# Designing a minibinder against a Sphingomonas PilZ domain protein

The target is a PilZ domain-containing protein from Sphingomonas, and the sequence used may represent just one domain of it.

Target sequence: MPTSVMNVRPQARRKIFQLGELCLGDRSLRVHLLDVSEGGARLHCPTVLSVGTAVTLRWQQENWRAVVVWAGSNKCGVRFIAPLAHSSIEALTAPL

Starting binder, a helical miniprotein of 83 residues: LREELQEFMEIFREFYDEDDEELYEVADAIMEAINTVQQGQTPTISKETIEKLYKVYQKLKKKGDKKYQKLYKIFQKILKKLL

Structure prediction before any mutation:
């Protein structure tokens, strides 16, 4: 069953470089997705965000709700509210 | 040319811990070049992008970080193919 992600340990993070938007209310920030798993992503984000901030990560026609779980000066990590679909992971990690 | 652009991005993954914003701007330019090649067009790399990578190269060289040598060498191959 392809939808059994809640019964699986966190997936290995896949290193990528994808341009996205991080939406916070009525603002958006240009970010890069640096690695991704079904449960989360590491972002290059030059704006320092507060841990706990609710965000929406946009990439192409995809929108993923997430929460900031750690933040540094130009990096942050987000946890997705719902695990990403395997098709989304495949699209994000497609060869260049 | 496409292979060299792809190799740049593979090597660039080793630099994800770097804080230097100009390095990410160079990576954006390389990704844009990949997209241009995929559309069947000849990409360009701006003088500004070349200067940014050189500045990052000098900073990393002063730190003694040898991994930048591979990144700069592949960038030079990309530039030679664009001339």
């Amino acid at each position: 069953m392809p939808t059994s992600v809640m019964n699986v340990r966190p997936q290995a993070r896949r290193k990528i470089f994808q341009l996205g938007e991080l939406c916070l209310g009525d603002r958006s920030l240009r970010v890069h997705l640096l690695d991704v798993s079904e449960g989360g992503a590491r972002l290059h984000c030059p704006t320092v965000l507060s841990v706990g901030t609710a965000v929406t990560l946009r990439w192409q026609q995809e929108n993923w709700r997430a929460v900031v779980v750690w933040a540094g000066s130009n990096k942050c990590g987000v946890r997705f509210i719902a695990p990403l679909a395997h098709s989304s992971i495949e699209a994000l990690t497609a060869p260049l | 040319l496409r292979e060299e652009l792809q190799e740049f991005m593979e090597i660039f993954r080793e630099f994800y811990d770097e804080d230097d914003e100009e390095l990410y701007e160079v990576a954006d330019a390389i990704m844009e070049a990949i997209n241009t090649v995929q559309q069947g067009q000849t990409p360009t790399i701006s003088k500004e992008t070349i200067e940014k990578l050189y500045k990052v190269y000098q900073k990393l060289k002063k730190k003694g970080d040898k991994k930048y040598q591979k990144l700069y060498k592949i960038f030079q191959k990309i530039l030679k193919k664009l001339l």

The site spans a sheet surface bearing target residues R30, H32, L34, R42, H44 and K75, together with loops that include K15, I16, F17, N74 and the last residue, L96. The binder meets it with helix 1, helix 2 and the loop between them.

All structures and binding outcomes here are computational predictions, and none comes from an assay. Each variant is built on and compared with the reference, the best design up to that point. Changes always refer to binder residues.

## 1. D17W

Binder D17, in the loop after helix 1, forms a salt bridge with target R42. With tryptophan here, computed binding probably goes down, and the starting design remains the reference. W17 packs against R42, but that contact may not make up for the lost charge pairing.

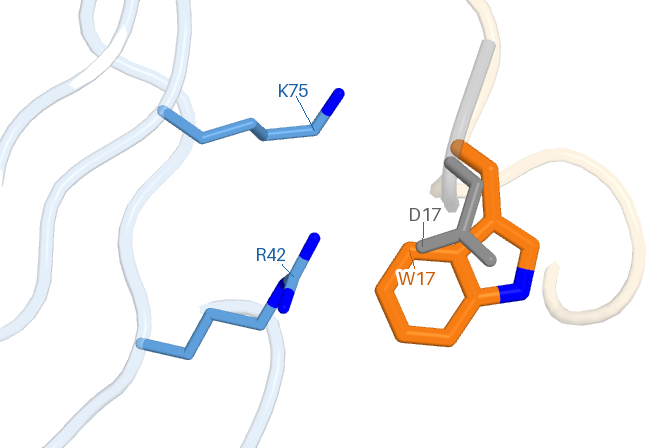
D17W beside target R42 and K75, with the old side chain in gray, the new one in orange and target residues in blue. Each close-up shows one of several predicted models, with close polar atoms joined by dashes; the text follows the consensus of the predictions, so the two can differ.

## 2. Y16L

In the same loop, binder Y16 hydrogen-bonds to the backbone of target I16 and packs against F17 and L34, while its own backbone bonds to K75. Leucine is predicted to be damaging and is dropped. L16 keeps the F17 and K75 contacts but loses I16 and L34, and binder F12 leaves target F17. Leucine presumably lacks both the reach and the hydrogen-bonding group this position uses.

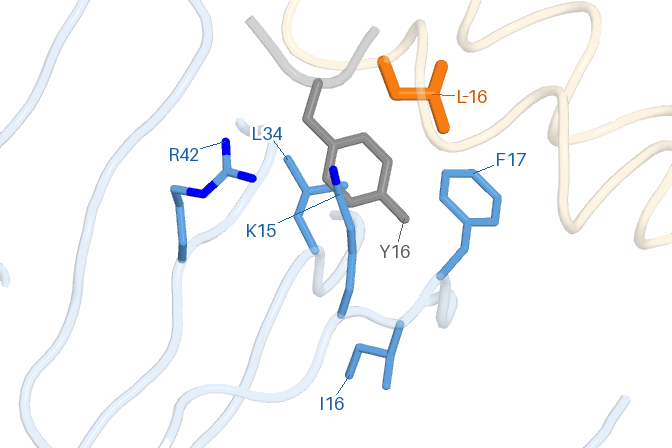
Y16L with target K15, I16, F17, L34 and R42.

## 3. A27L

Binder A27, on helix 2, sits against target F17. The modelled interface deteriorates sharply with leucine, so alanine stays. L27 still touches F17, but binder F12 no longer does. The larger side chain likely crowds the packing around the target's ring.

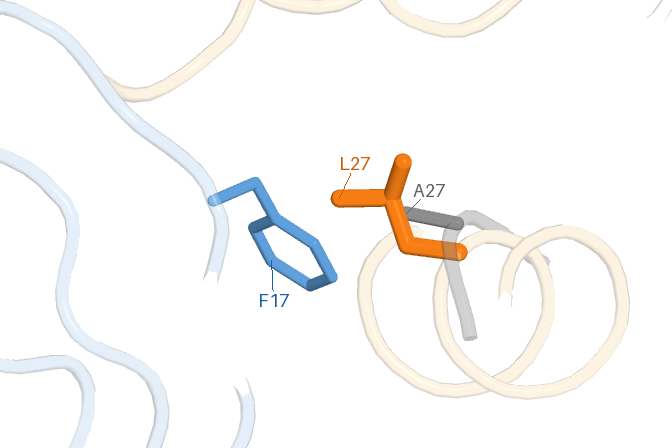
A27L next to target F17.

## 4. E21D/D28E

Both positions lie on helix 2. Binder E21 hydrogen-bonds to target H44 and N74 and packs on H44, while binder D28 forms a salt bridge with R30 and both bonds to and packs on H32. The pair is predicted to be advantageous and becomes the reference.

D21 keeps its partners and adds packing on target P46. E28 retains the salt bridge and hydrogen bond and now reaches L19. Binder Y24 also gains packing on target K75 while losing it on F17. With both charges preserved, a better match of side-chain length is a plausible explanation, though this variant cannot divide the credit.

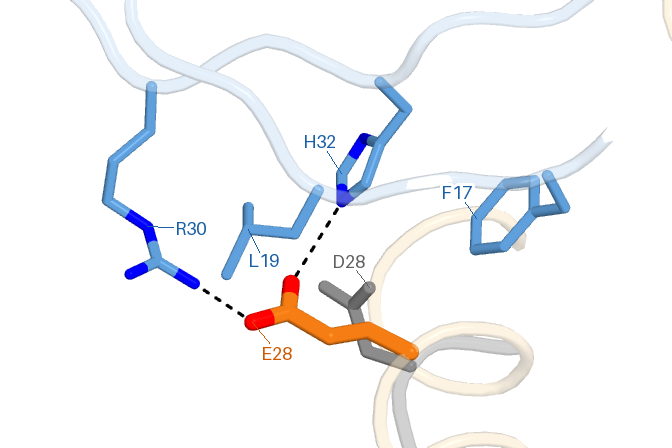
D28E with target F17, L19, R30 and H32.

## 5. Q38K

Binder Q38, farther along helix 2, only grazes target L96. Predicted affinity is higher with lysine, which is carried forward. K38 brushes P95 and L96, too lightly to explain the gain. Attraction to the carboxylate at the end of the target chain is possible, although no salt bridge appears.

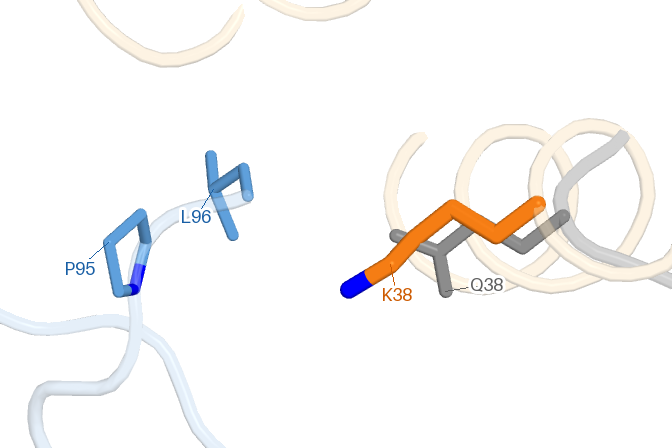
Q38K near target P95 and L96.

## 6. R13I

Binder R13, on helix 1, packs against target K15. Computed binding goes down steeply with isoleucine, and the reference stands. I13 touches both K15 and F17, but binder Y16 loses a backbone hydrogen bond to target R42, and binder D21 stops packing on H44. A short, branched side chain may seat the helix and following loop less well than a long, flexible one.

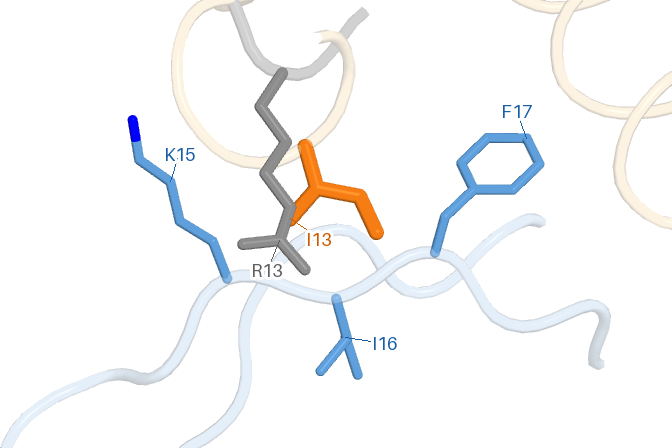
R13I with target K15, I16 and F17.

## 7. D21N

Binder D21 hydrogen-bonds to target H44 and N74 and packs against H44. The neutral amide is predicted to be tolerated, with no clear gain, so aspartate stays. N21 keeps the hydrogen bonds without the packing, suggesting that a short polar group matters more here than charge.

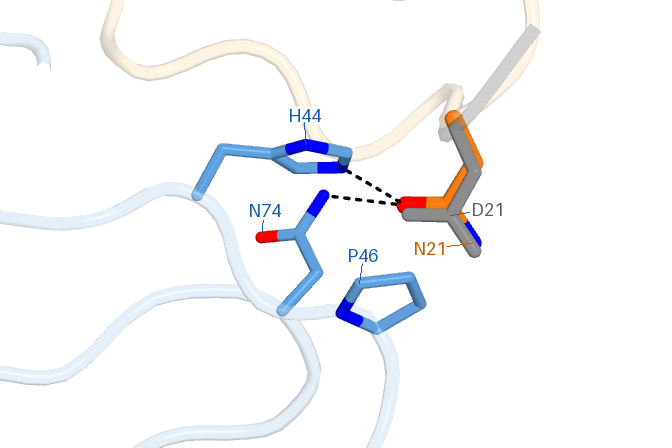
D21N with target H44, P46 and N74.

## 8. Y16Q

In the reference, binder Y16 bonds to the backbone of target I16, packs on F17 and L34, and makes backbone hydrogen bonds to R42 and K75. Glutamine gives lower predicted affinity and is set aside. Q16 preserves the I16, L34 and R42 contacts but loses F17 and K75. Binder R13 also parts from target K15, and binder E18 from N74. Hydrogen bonding apparently cannot replace the ring's broad packing surface.

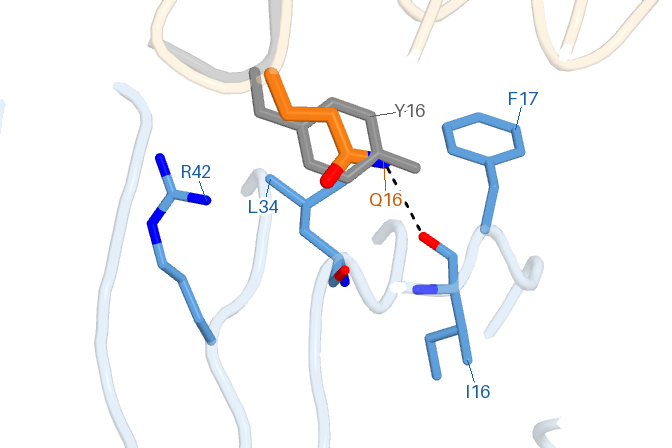
Y16Q with target I16, F17, L34 and R42.

## 9. D17W/I34W

Binder D17 pairs with target R42, and binder I34, on helix 2, packs against target L96. The double change is predicted to be severely damaging and is discarded. W17 only skims K75, W34 hardly meets L96, and binder R2 and Q6 lose their hold on L96. The missing salt bridge and extra bulk near the target's terminus could both contribute, and the share due to I34W is unresolved.

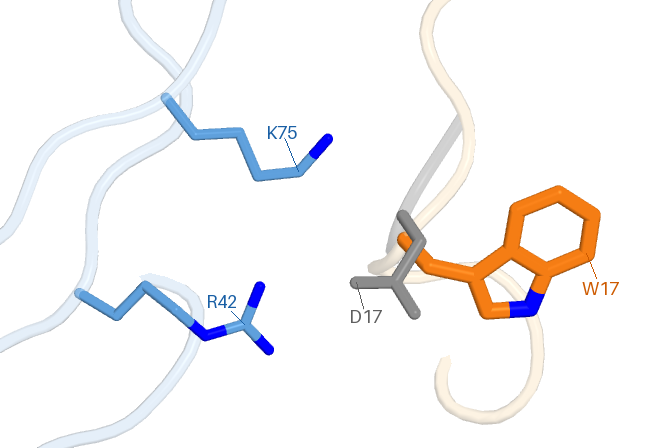
D17W with target R42 and K75.

## 10. K52L

Binder K52, on helix 3, has no consistent contact with the target. Computed binding goes up with leucine, and this variant becomes the reference. L52 makes no lasting contact either, so the interface does not explain the result. Leucine might stabilize the binder's own helices.

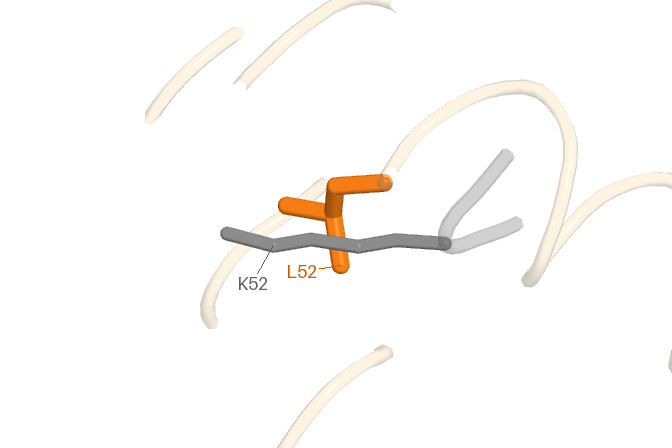
K52L, with no target residue close enough to be drawn.

## 11. E18Q

Binder E18, in the loop, hydrogen-bonds through its backbone to target N74 and K75. The modelled interface deteriorates greatly with glutamine, so glutamate is retained. Q18 keeps only the K75 bond. Losing one backbone bond is a thin explanation for so large an effect, but the negative charge may help position the loop near the target's basic R42 and K75.

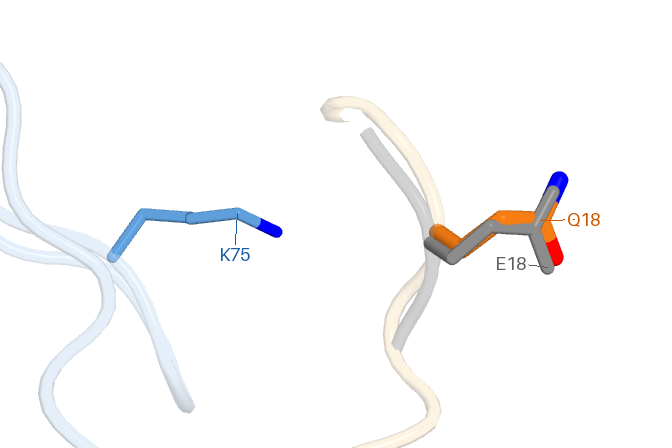
E18Q beside target K75.

## 12. Y16K

Binder Y16 now packs on target I16 as well as F17 and L34, and keeps its hydrogen bonds to I16, R42 and K75. Predicted affinity is much lower with lysine, which is not adopted. Only the backbone bond to R42 survives at this position, while binder E18 loses target N74 and binder D21 loses its packing on H44. Like leucine and glutamine, lysine lacks the ring, and its charge probably suits this basic neighborhood poorly.

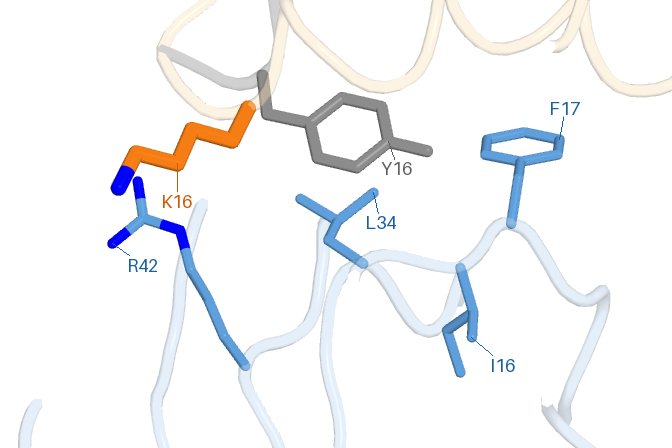
Y16K with target I16, F17, L34 and R42.

## 13. R13Y

Binder R13 rests against target K15. Tyrosine is predicted to be highly damaging, leaving the reference unchanged. The complex has no reliable modelled arrangement, so no new contacts can be assigned. Taken with isoleucine, this suggests that the position needs arginine's flexibility or charge more than hydrophobic bulk.

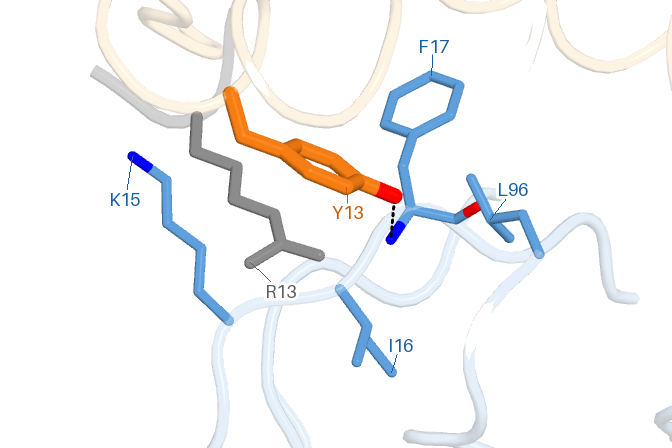
R13Y with target K15, I16, F17 and L96.

## 14. Y24E

Binder Y24, on helix 2, packs against target L34, H44 and K75 and hydrogen-bonds to K75. With glutamate, computed binding goes down drastically, and tyrosine stays. The binder shifts on the target, with E24 contacting H32 and H44. Binder E18 gains a salt bridge to target R42, but binder F12, R13 and Y16 lose contacts with the target's K15–F17 loop. The ring likely anchors the binder's orientation on the sheet.

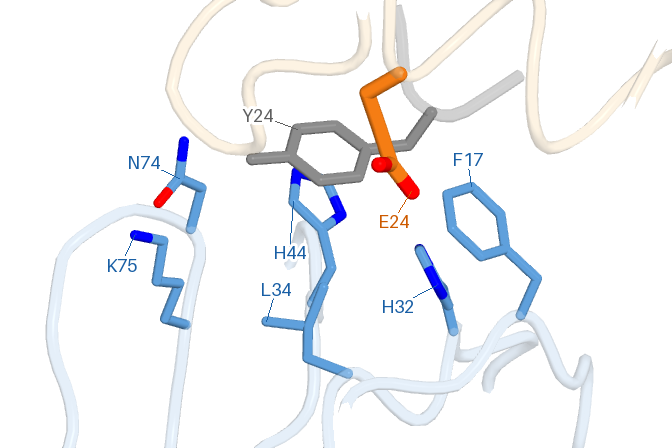
Y24E with target F17, H32, L34, H44, N74 and K75.

## 15. D21E

This change restores the starting residue where binder D21 bonds to target H44 and N74 and packs on H44. The modelled interface deteriorates, so aspartate is kept. E21 makes the same contacts, but binder Y16 stops packing on target I16. The extra methylene may nudge the loop out of place, which fits the tolerance for short asparagine and suggests that E21D contributed in variant 4.

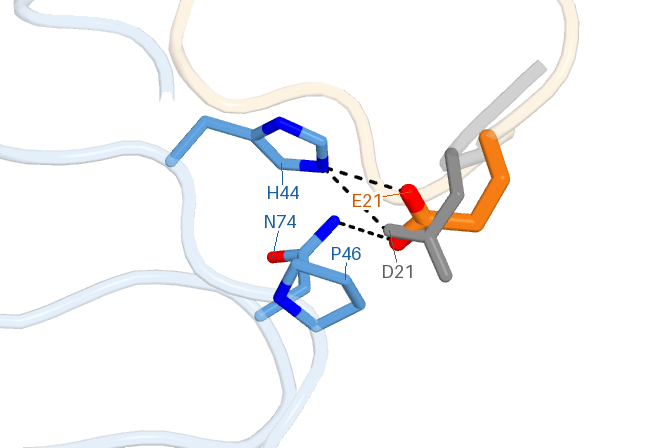
D21E with target H44, P46 and N74.

## 16. E14D

Binder E14, on helix 1, has no persistent partner on the target. Predicted affinity is essentially unchanged with aspartate, and the reference is retained. D14 only brushes target K15, consistent with a peripheral position that accepts either acid.

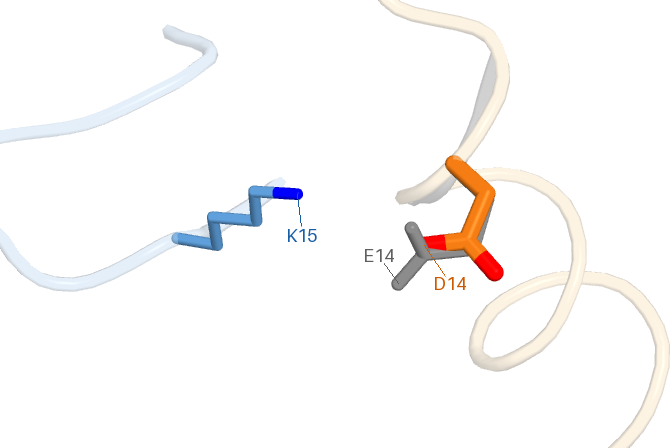
E14D near target K15.

## What the predictions favor

The best design is variant 10, carrying E21D/D28E/Q38K/K52L. Its predicted binding is far better than that of the starting design, and its interface is modelled with confidence.

Final sequence: LREELQEFMEIFREFYDEDDDELYEVAEAIMEAINTVKQGQTPTISKETIELLYKVYQKLKKKGDKKYQKLYKIFQKILKKLL

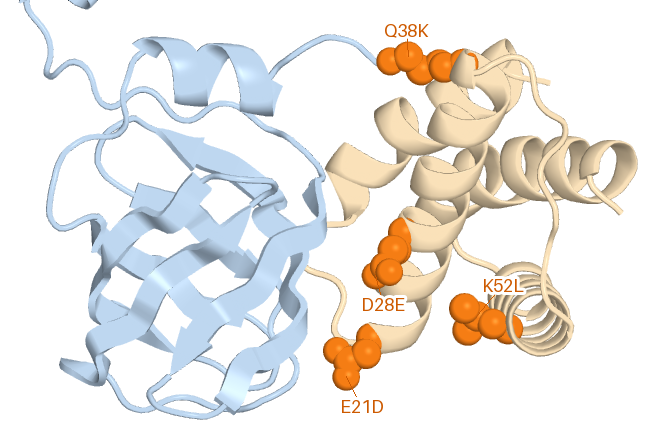
The final complex, with the target in pale blue, the binder in pale orange and side chains that differ from the start as orange spheres.

The predictions favor tyrosines at binder positions 16 and 24, one spanning target I16, F17 and L34, the other lying on L34, H44 and K75. Target F17 is also met by binder M9, F12, M31 and A27, the last of which appears to need a small side chain. Binder Q6, M9, M31 and K38 gather around target L96.

Around this core, the modelled interface pairs binder acids with target bases: D17 with R42, and E25 and E28 with R30. Position 18 favors glutamate, although its contacts run through the backbone, and position 21 suits a short polar residue facing target H44 and N74. Arginine at 13, lysine at 38 and leucine at 52 are also favored, for less certain reasons.

The predictions argue against replacing either tyrosine, neutralizing E18, lengthening residue 21, or adding hydrophobic bulk at 13, 27 and probably 17. Tryptophan at 34 is suspect but appears only in combination.